Engineer: The target is an Asp23/Gls24 family envelope stress response protein from Syntrophomonadaceae: MHKITDTEIGIIQVSKEVIQTIAGLAAVDCYGLVGMVSQDLQTGISSILGRENVRKGVDVHYTEQGFVIDLYVMMGYGIKIKEVASSVIQKVTYVLRHTAGIPVAAVNVNVKGVKVPGNR

The starting nanobody, numbered sequentially along its chain, is: QVQLQESGGGLVQPGGSLRLSCAASGRTDGILATSWFRQAPGKEREFVATAGVRTGRTFYADSVQGRFTVSRDNAKNTVYLQMNSLKPEDTAVYYCAILISAGDDVWYYYWGQGTQVTVSS

Backbone model:
Amino acid sequence: MHKITDTEIGIIQVSKEVIQTIAGLAAVDCYGLVGMVSQDLQTGISSILGRENVRKGVDVHYTEQGFVIDLYVMMGYGIKIKEVASSVIQKVTYVLRHTAGIPVAAVNVNVKGVKVPGNR
Amino acid sequence: QVQLQESGGGLVQPGGSLRLSCAASGRTDGILATSWFRQAPGKEREFVATAGVRTGRTFYADSVQGRFTVSRDNAKNTVYLQMNSLKPEDTAVYYCAILISAGDDVWYYYWGQGTQVTVSS
Repeated sequence: MHKITDTEIGIIQVSKEVIQTIAGLAAVDCYGLVGMVSQDLQTGISSILGRENVRKGVDVHYTEQGFVIDLYVMMGYGIKIKEVASSVIQKVTYVLRHTAGIPVAAVNVNVKGVKVPGNR
Repeated sequence: QVQLQESGGGLVQPGGSLRLSCAASGRTDGILATSWFRQAPGKEREFVATAGVRTGRTFYADSVQGRFTVSRDNAKNTVYLQMNSLKPEDTAVYYCAILISAGDDVWYYYWGQGTQVTVSS
């Protein structure tokens, strides 16, 4: 005897990748960020991600307090890091809550570097 | 697997109150949060409120902050949305949605059928 799957009137899969993409896109729209970064584990060198890969600069895990979002970013030269980080935290928290109803517990901004002027 | 039953919608005059209920049954293990969304005709579905299951934390859309209160009865797997000081712009179908963990890195929203709230003179 096999059961017919219960009818659900709408299932939306919310994968880790979806959360990472939403958070990454919200973050890169913030003033003061050069972009999301990934780090080569063997060299420790950080690489700036294109918009299509921003999710790779975001870690997501669930805790008893809700979702914790870890962002890895490169800051622009001459910016106020604490003010930019606070703005990023607020923006990413807002977007995740209001786009997908995600119960965000914390957004952490990990600054991996600052863009040097004239570097191309 | 999970069945949702919204109730409590109806017609109310501006300034009035309604209380919506969302009862979940079936496989309710792994529920992380229960949320309310709403959709008015011709508009996109918008977030209203979330109640976290284990944290007890709540989050509200700016448009309803201070007027709506979400609460949860964990024993009944039921979430309530108390809507006070209702305005015509609150007119919409209100959907209950339950976020459930299905394993590492996979989460699902299950959506109810919705309940109509109409605020008019």

Analyst: Every structure and outcome here is computed, and nothing is measured.

Engineer: How does the nanobody fare with p.Thr55Arg, p.Thr58Ile and p.Tyr109Ala?

Analyst: The calculation disfavors this candidate, so the start remains the running best. Binder Thr55 originally touches target Gln65, Thr58 has no steady contact, and Tyr109 lies against target Val14 and Ala100 while hydrogen-bonding to the target backbone. The candidate has no reliable placement, and no single replacement can be blamed.

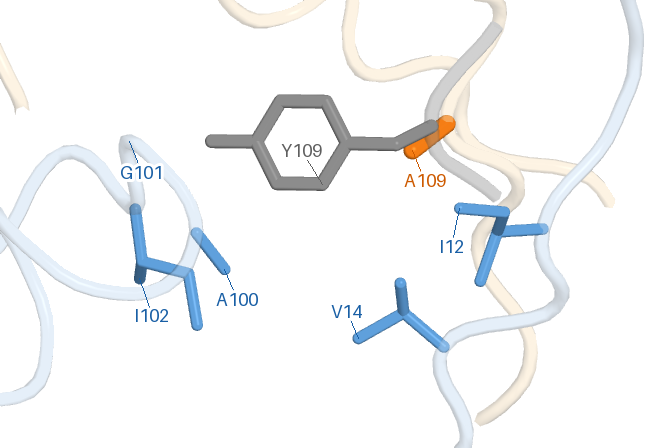
The p.Tyr109Ala site, with the old side chain gray, the new one orange, and target residues including Val14 and Ala100 blue. Throughout, dashed lines are the polar contacts of just the one model drawn; the description keeps to bonds found in a majority of the models.

Engineer: What about p.Ser35Leu with p.Tyr108Gln?

Analyst: The calculation has no real preference, so neither is kept. Either residue at 35 only grazes target Gly101. Binder Gln108 retains tyrosine's contacts with target Ile11 and Gln13 and adds a hydrogen bond to the latter, perhaps offset by packing lost elsewhere.

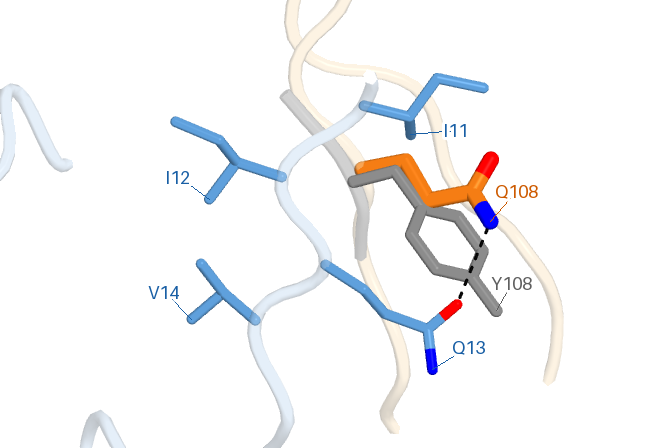
The p.Tyr108Gln site beside target Ile11 and Gln13.

Engineer: And p.Tyr109Ile alone?

Analyst: It is favored and becomes the running best. Isoleucine keeps the backbone pairing with target Ile12 but gives up tyrosine's other contacts. Binder Phe59 gains target Ala105, and binder Trp107 trades packing against target Val14 and Ser15 for Tyr62. Tyrosine appears dispensable, though these contacts do not clearly explain the gain.

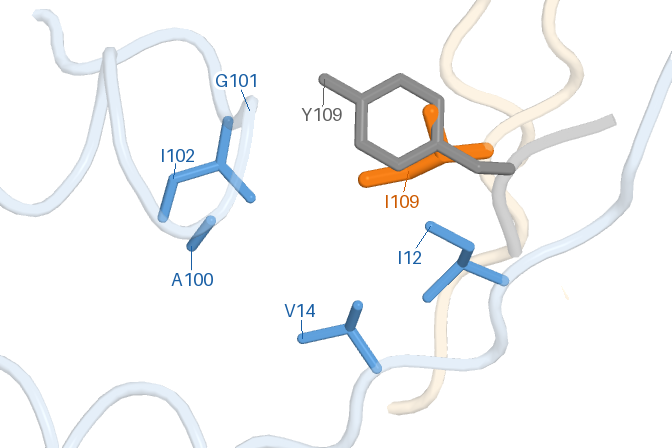
The p.Tyr109Ile site with target Ile12, Val14 and Ala100.

Engineer: What comes of p.Gly52Val, p.Arg54Glu and p.Tyr108Asp?

Analyst: The calculation favors them, and all carry forward. Binder Val52 reaches target Gln65, where glycine has no steady contact. Binder Asp108 stays against target Ile11 and hydrogen-bonds to Gln13 instead of packing there, while binder Thr55 gains a bond to the backbone of target Glu64. These gains may outweigh losing the salt bridge from binder Arg54 to that glutamate.

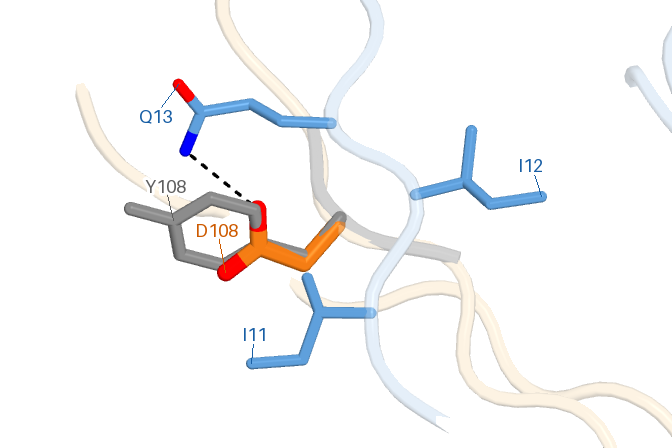
Target Ile11, Ile12 and Gln13 around p.Tyr108Asp.

Engineer: How about p.Phe59Asn, p.Asp105His and p.Tyr110Leu?

Analyst: That set is disfavored and dropped. Binder Phe59 rests against target Arg97, Val104 and Ala105, whereas the smaller, polar asparagine only brushes the first two. Binder positions 105 and 110 keep their contacts with target Lys16 and Ile11, so lost packing at 59 is a plausible cause, though not an isolated one.

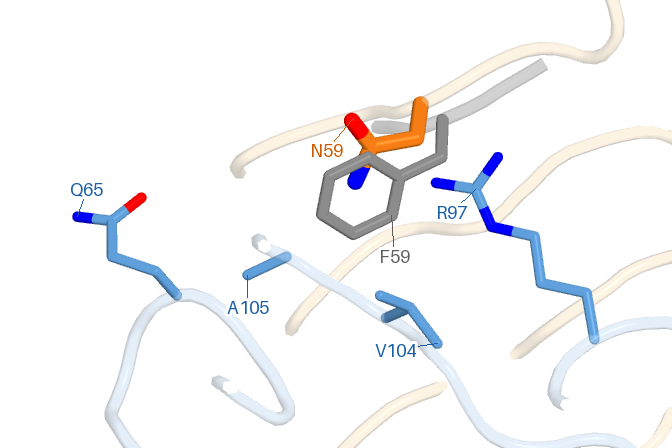
The p.Phe59Asn site facing target Arg97, Val104 and Ala105.

Engineer: What happens with p.Trp107Met and p.Asp108Glu?

Analyst: They are strongly disfavored, and no dependable complex emerges. In the running best, binder Trp107 spans target Val14, Ser15, Lys16, Ile19, Tyr62 and Phe67, while binder Asp108 bonds to target Gln13. Removing the broad ring while lengthening its neighbor may disturb both.

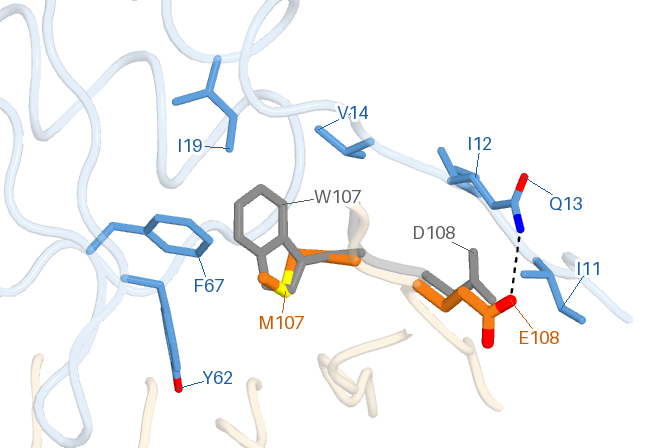
The p.Trp107Met and p.Asp108Glu sites with target Gln13, Ile19, Tyr62 and Phe67.

Engineer: And p.Leu32Ala, p.Thr55Asp and p.Phe59Trp?

Analyst: The calculation strongly disfavors this candidate and cannot place it reliably. Alanine shortens a side chain touching target Tyr62, aspartate brings negative charge near target Glu64, and tryptophan adds bulk by target Arg97 and Val104. Any of these could contribute.

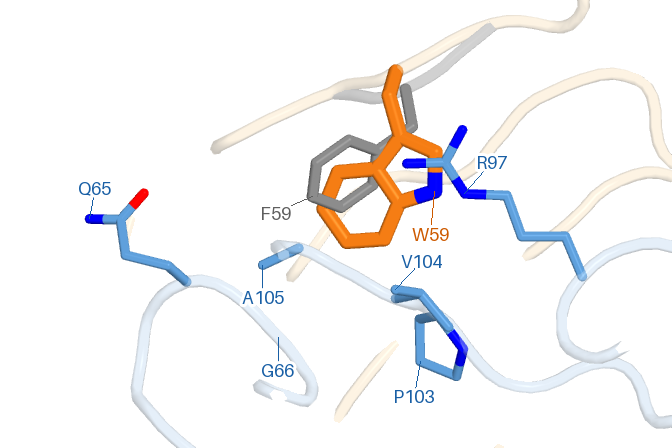
The p.Phe59Trp variant laid onto the earlier pose, near target Arg97, Pro103 and Val104.

Engineer: What does p.Thr50Ser with p.Trp107Met do?

Analyst: It is disfavored, so the running best stands. Binder position 50 remains marginal near target Pro103. Methionine preserves the backbone bond to target Val14 and packing with Val14, Ile19 and Phe67, but loses Ser15, Lys16 and Tyr62. A flexible chain probably covers this patch less well than tryptophan's ring.

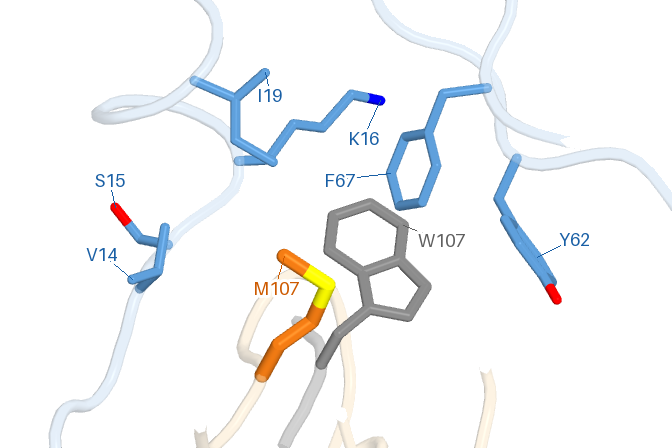
The p.Trp107Met site among target Lys16, Ile19, Tyr62 and Phe67.

Engineer: How does p.Ile109Asp fare by itself?

Analyst: It is strongly disfavored. Binder Ile109 pairs with the backbone of target Ile12, whereas the aspartate candidate has no trustworthy placement. The likely difficulty is burying a charge in largely nonpolar surroundings.

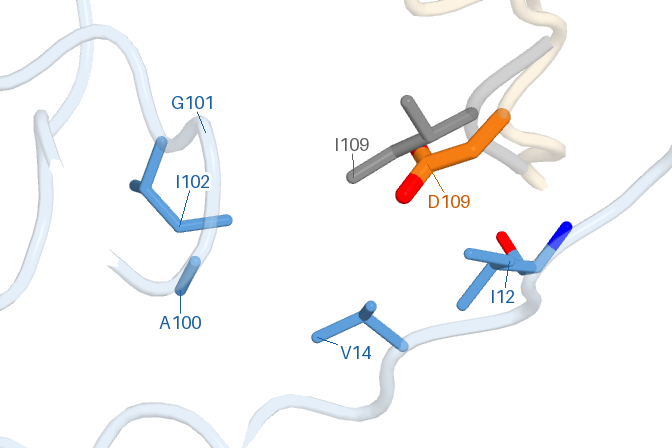
The p.Ile109Asp variant laid onto the earlier pose, beside target Ile12, Val14 and Ile102.

Engineer: What about p.Thr55Ser, p.Ser101Lys and p.Gly103Ser?

Analyst: Favored by the calculation, this becomes the running best. Binder Ser55 keeps threonine's bond to the backbone of target Glu64 and adds a backbone-to-backbone bond there, although binder Glu54 now sits near that like charge. Binder positions 101 and 103 make no steady contact before or after. The smaller serine may let its loop settle, but its effect is not isolated.

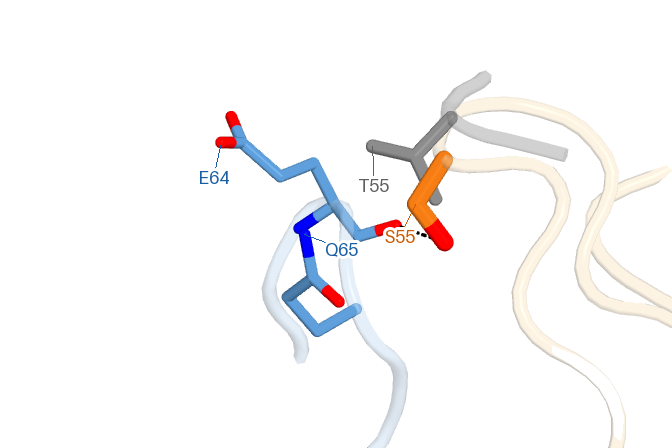
The p.Thr55Ser site next to target Glu64 and Gln65.

Engineer: And p.Tyr110Phe?

Analyst: It comes out about level and is not kept. Both rings lie against target Ile11, suggesting that the hydroxyl adds little.

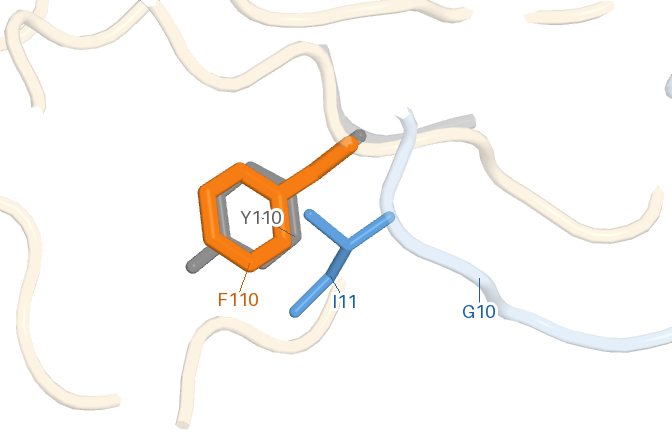
Target Gly10 and Ile11 beside p.Tyr110Phe.

Engineer: What about p.Tyr110Arg at the same position?

Analyst: It is neither favored nor disfavored, so tyrosine stays. Arginine also touches target Ile11, and binder Arg57 gains a bond to the backbone of target Ala105. An aromatic ring seems unnecessary here.

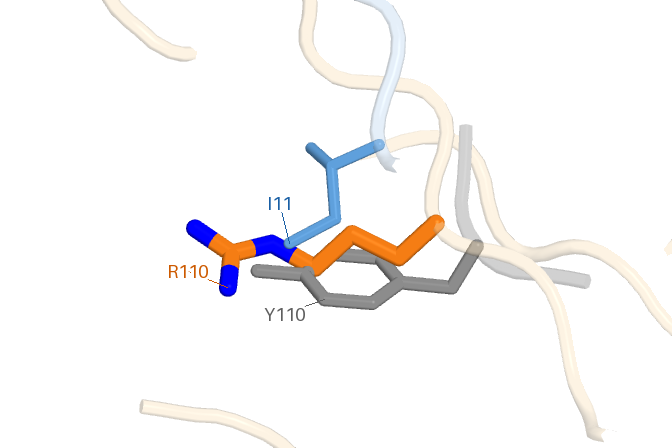
The p.Tyr110Arg site with target Ile11.

Engineer: How do p.Ser55Tyr and p.Trp107Ile fare?

Analyst: The calculation strongly disfavors them and finds no convincing arrangement. Tyrosine may crowd the spot where serine bonds to target Glu64, while isoleucine probably cannot match tryptophan's reach across target Ile19, Tyr62 and Phe67.

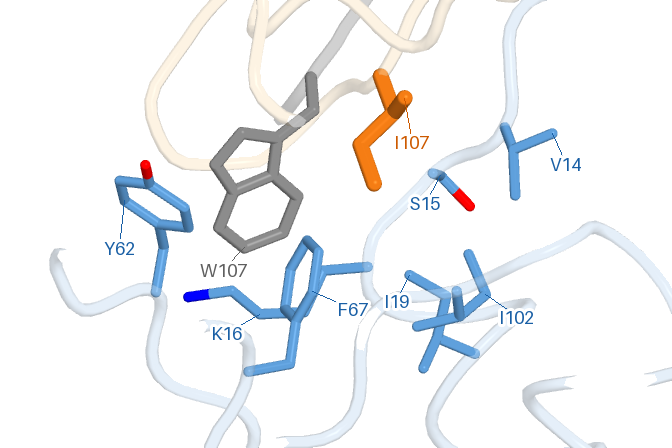
The p.Trp107Ile site amid target Val14, Ile19, Tyr62 and Phe67.

Engineer: What follows from p.Phe59Leu, p.Asp108Pro and p.Tyr110Ser?

Analyst: This candidate is heavily disfavored. Leucine keeps target Arg97 but exchanges Val104 and Ala105 for Pro103. Proline loses aspartate's bond to target Gln13, and serine loses tyrosine's contact with target Ile11. Proline also lacks a backbone amide hydrogen and restricts the chain, so it may distort the paired strand.

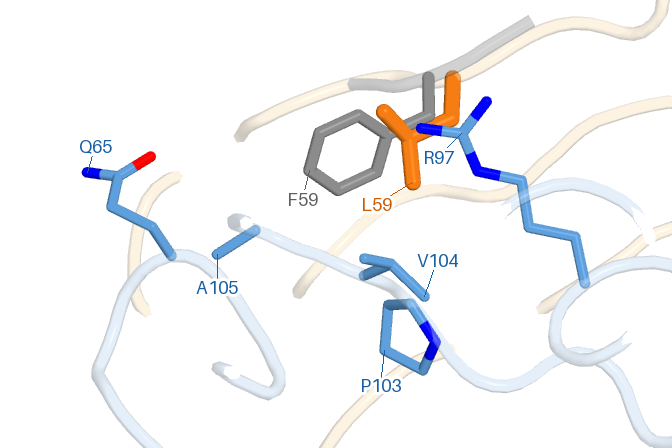
The p.Phe59Leu site near target Arg97, Pro103 and Ala105.

Engineer: And p.Ile109Thr alone?

Analyst: The calculation rates it about the same, and isoleucine stays. Threonine keeps the backbone bond to target Ile12 but loses contact with Ala100, while binder Trp111 gains a backbone bond to target Gly10. A neutral, similarly branched residue seems tolerated.

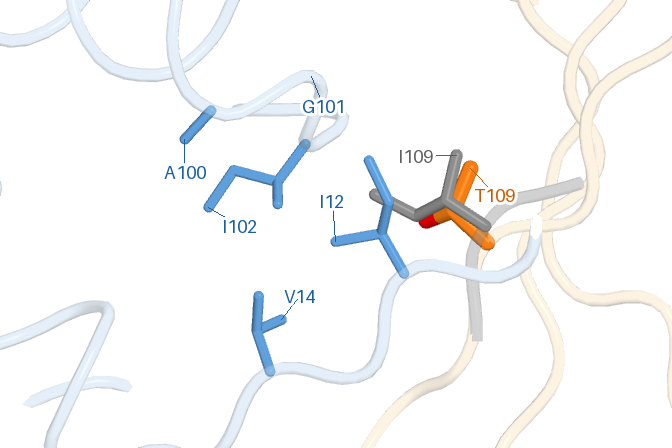
The p.Ile109Thr site with target Ile12, Ala100 and Gly101.

Engineer: What if p.Ile109Thr comes with p.Thr50Pro and p.Arg57Met?

Analyst: That is strongly disfavored. The binder shifts, its residue 57 moves from target Gln65 to Ala105, and its Phe59 loses target Val104 and Ala105. Binder position 50 still only grazes target Pro103. Since Thr109 alone is tolerated and keeps its backbone bond here, suspicion falls on the other replacements or the combination.

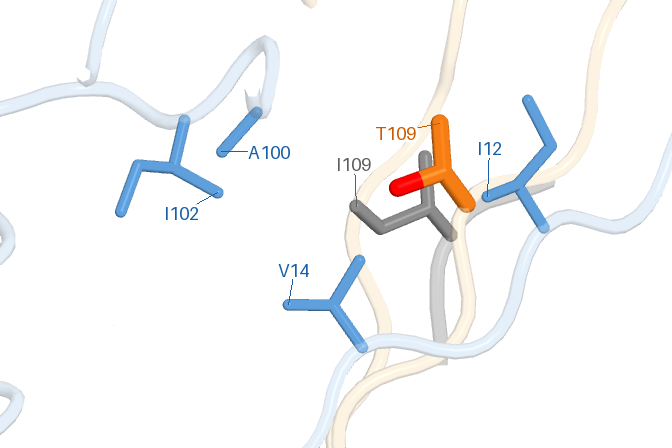
Target Ile12, Val14, Ala100 and Ile102 around p.Ile109Thr.

Engineer: How about p.Thr50Ala with p.Phe59Leu?

Analyst: The pair is favored and carried forward. Alanine, like threonine, scarcely reaches target Pro103. Leucine meets target Pro103 and Ala105 in place of phenylalanine's Arg97, Val104 and Ala105, and binder Glu46 gains target His98. Neither replacement earns sole credit, but leucine now seems an unlikely cause of the earlier setback with binder Pro108 and Ser110.

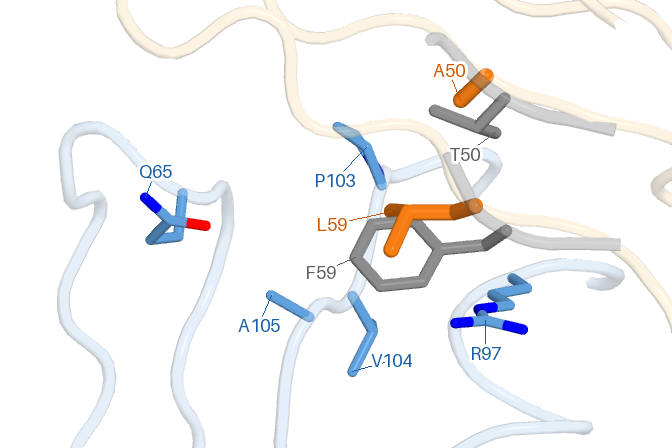
The p.Phe59Leu and p.Thr50Ala sites with target Arg97, Pro103 and Ala105.

Engineer: Which design is best overall?

Analyst: That last candidate, which the calculation strongly favors over the start and which has a confidently predicted interface: QVQLQESGGGLVQPGGSLRLSCAASGRTDGILATSWFRQAPGKEREFVAAAVVESGRTLYADSVQGRFTVSRDNAKNTVYLQMNSLKPEDTAVYYCAILIKASDDVWDIYWGQGTQVTVSS

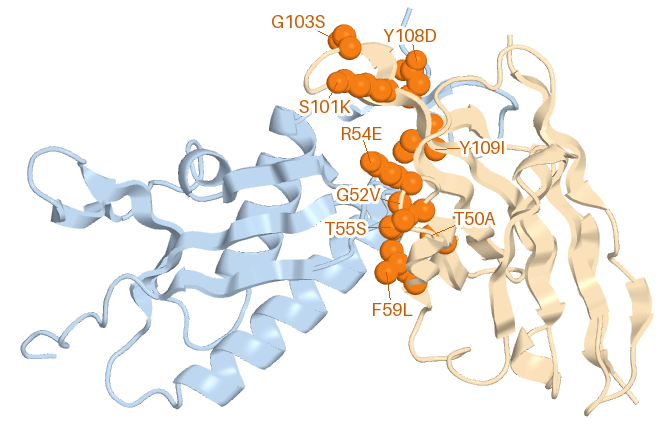
The whole final complex, with the target pale blue, the binder pale orange, and side chains differing from the start as orange spheres.

Engineer: What does this target want from a binder?

Analyst: The predictions favor a CDR3 whose backbone at 105, 107 and 109 pairs with target Lys16, Val14 and Ile12. Along that binder stretch, they favor tryptophan at 107 covering target Ile19, Tyr62 and Phe67, and a neutral branched residue, isoleucine or threonine, at 109. Aspartate at binder 108 suits target Gln13, while binder 110 accepts tyrosine, phenylalanine or arginine against target Ile11.

In CDR2, where the evidence comes from combined replacements, they favor valine at 52 and a small serine at 55 beside target Glu64 and Gln65, plus a hydrophobic leucine or phenylalanine at 59 near target Ala105. They argue against aspartate at binder 109 and, less directly, against replacing Trp107, proline at 50 or 108, bulky or charged residues at 55, and a small polar residue at 59.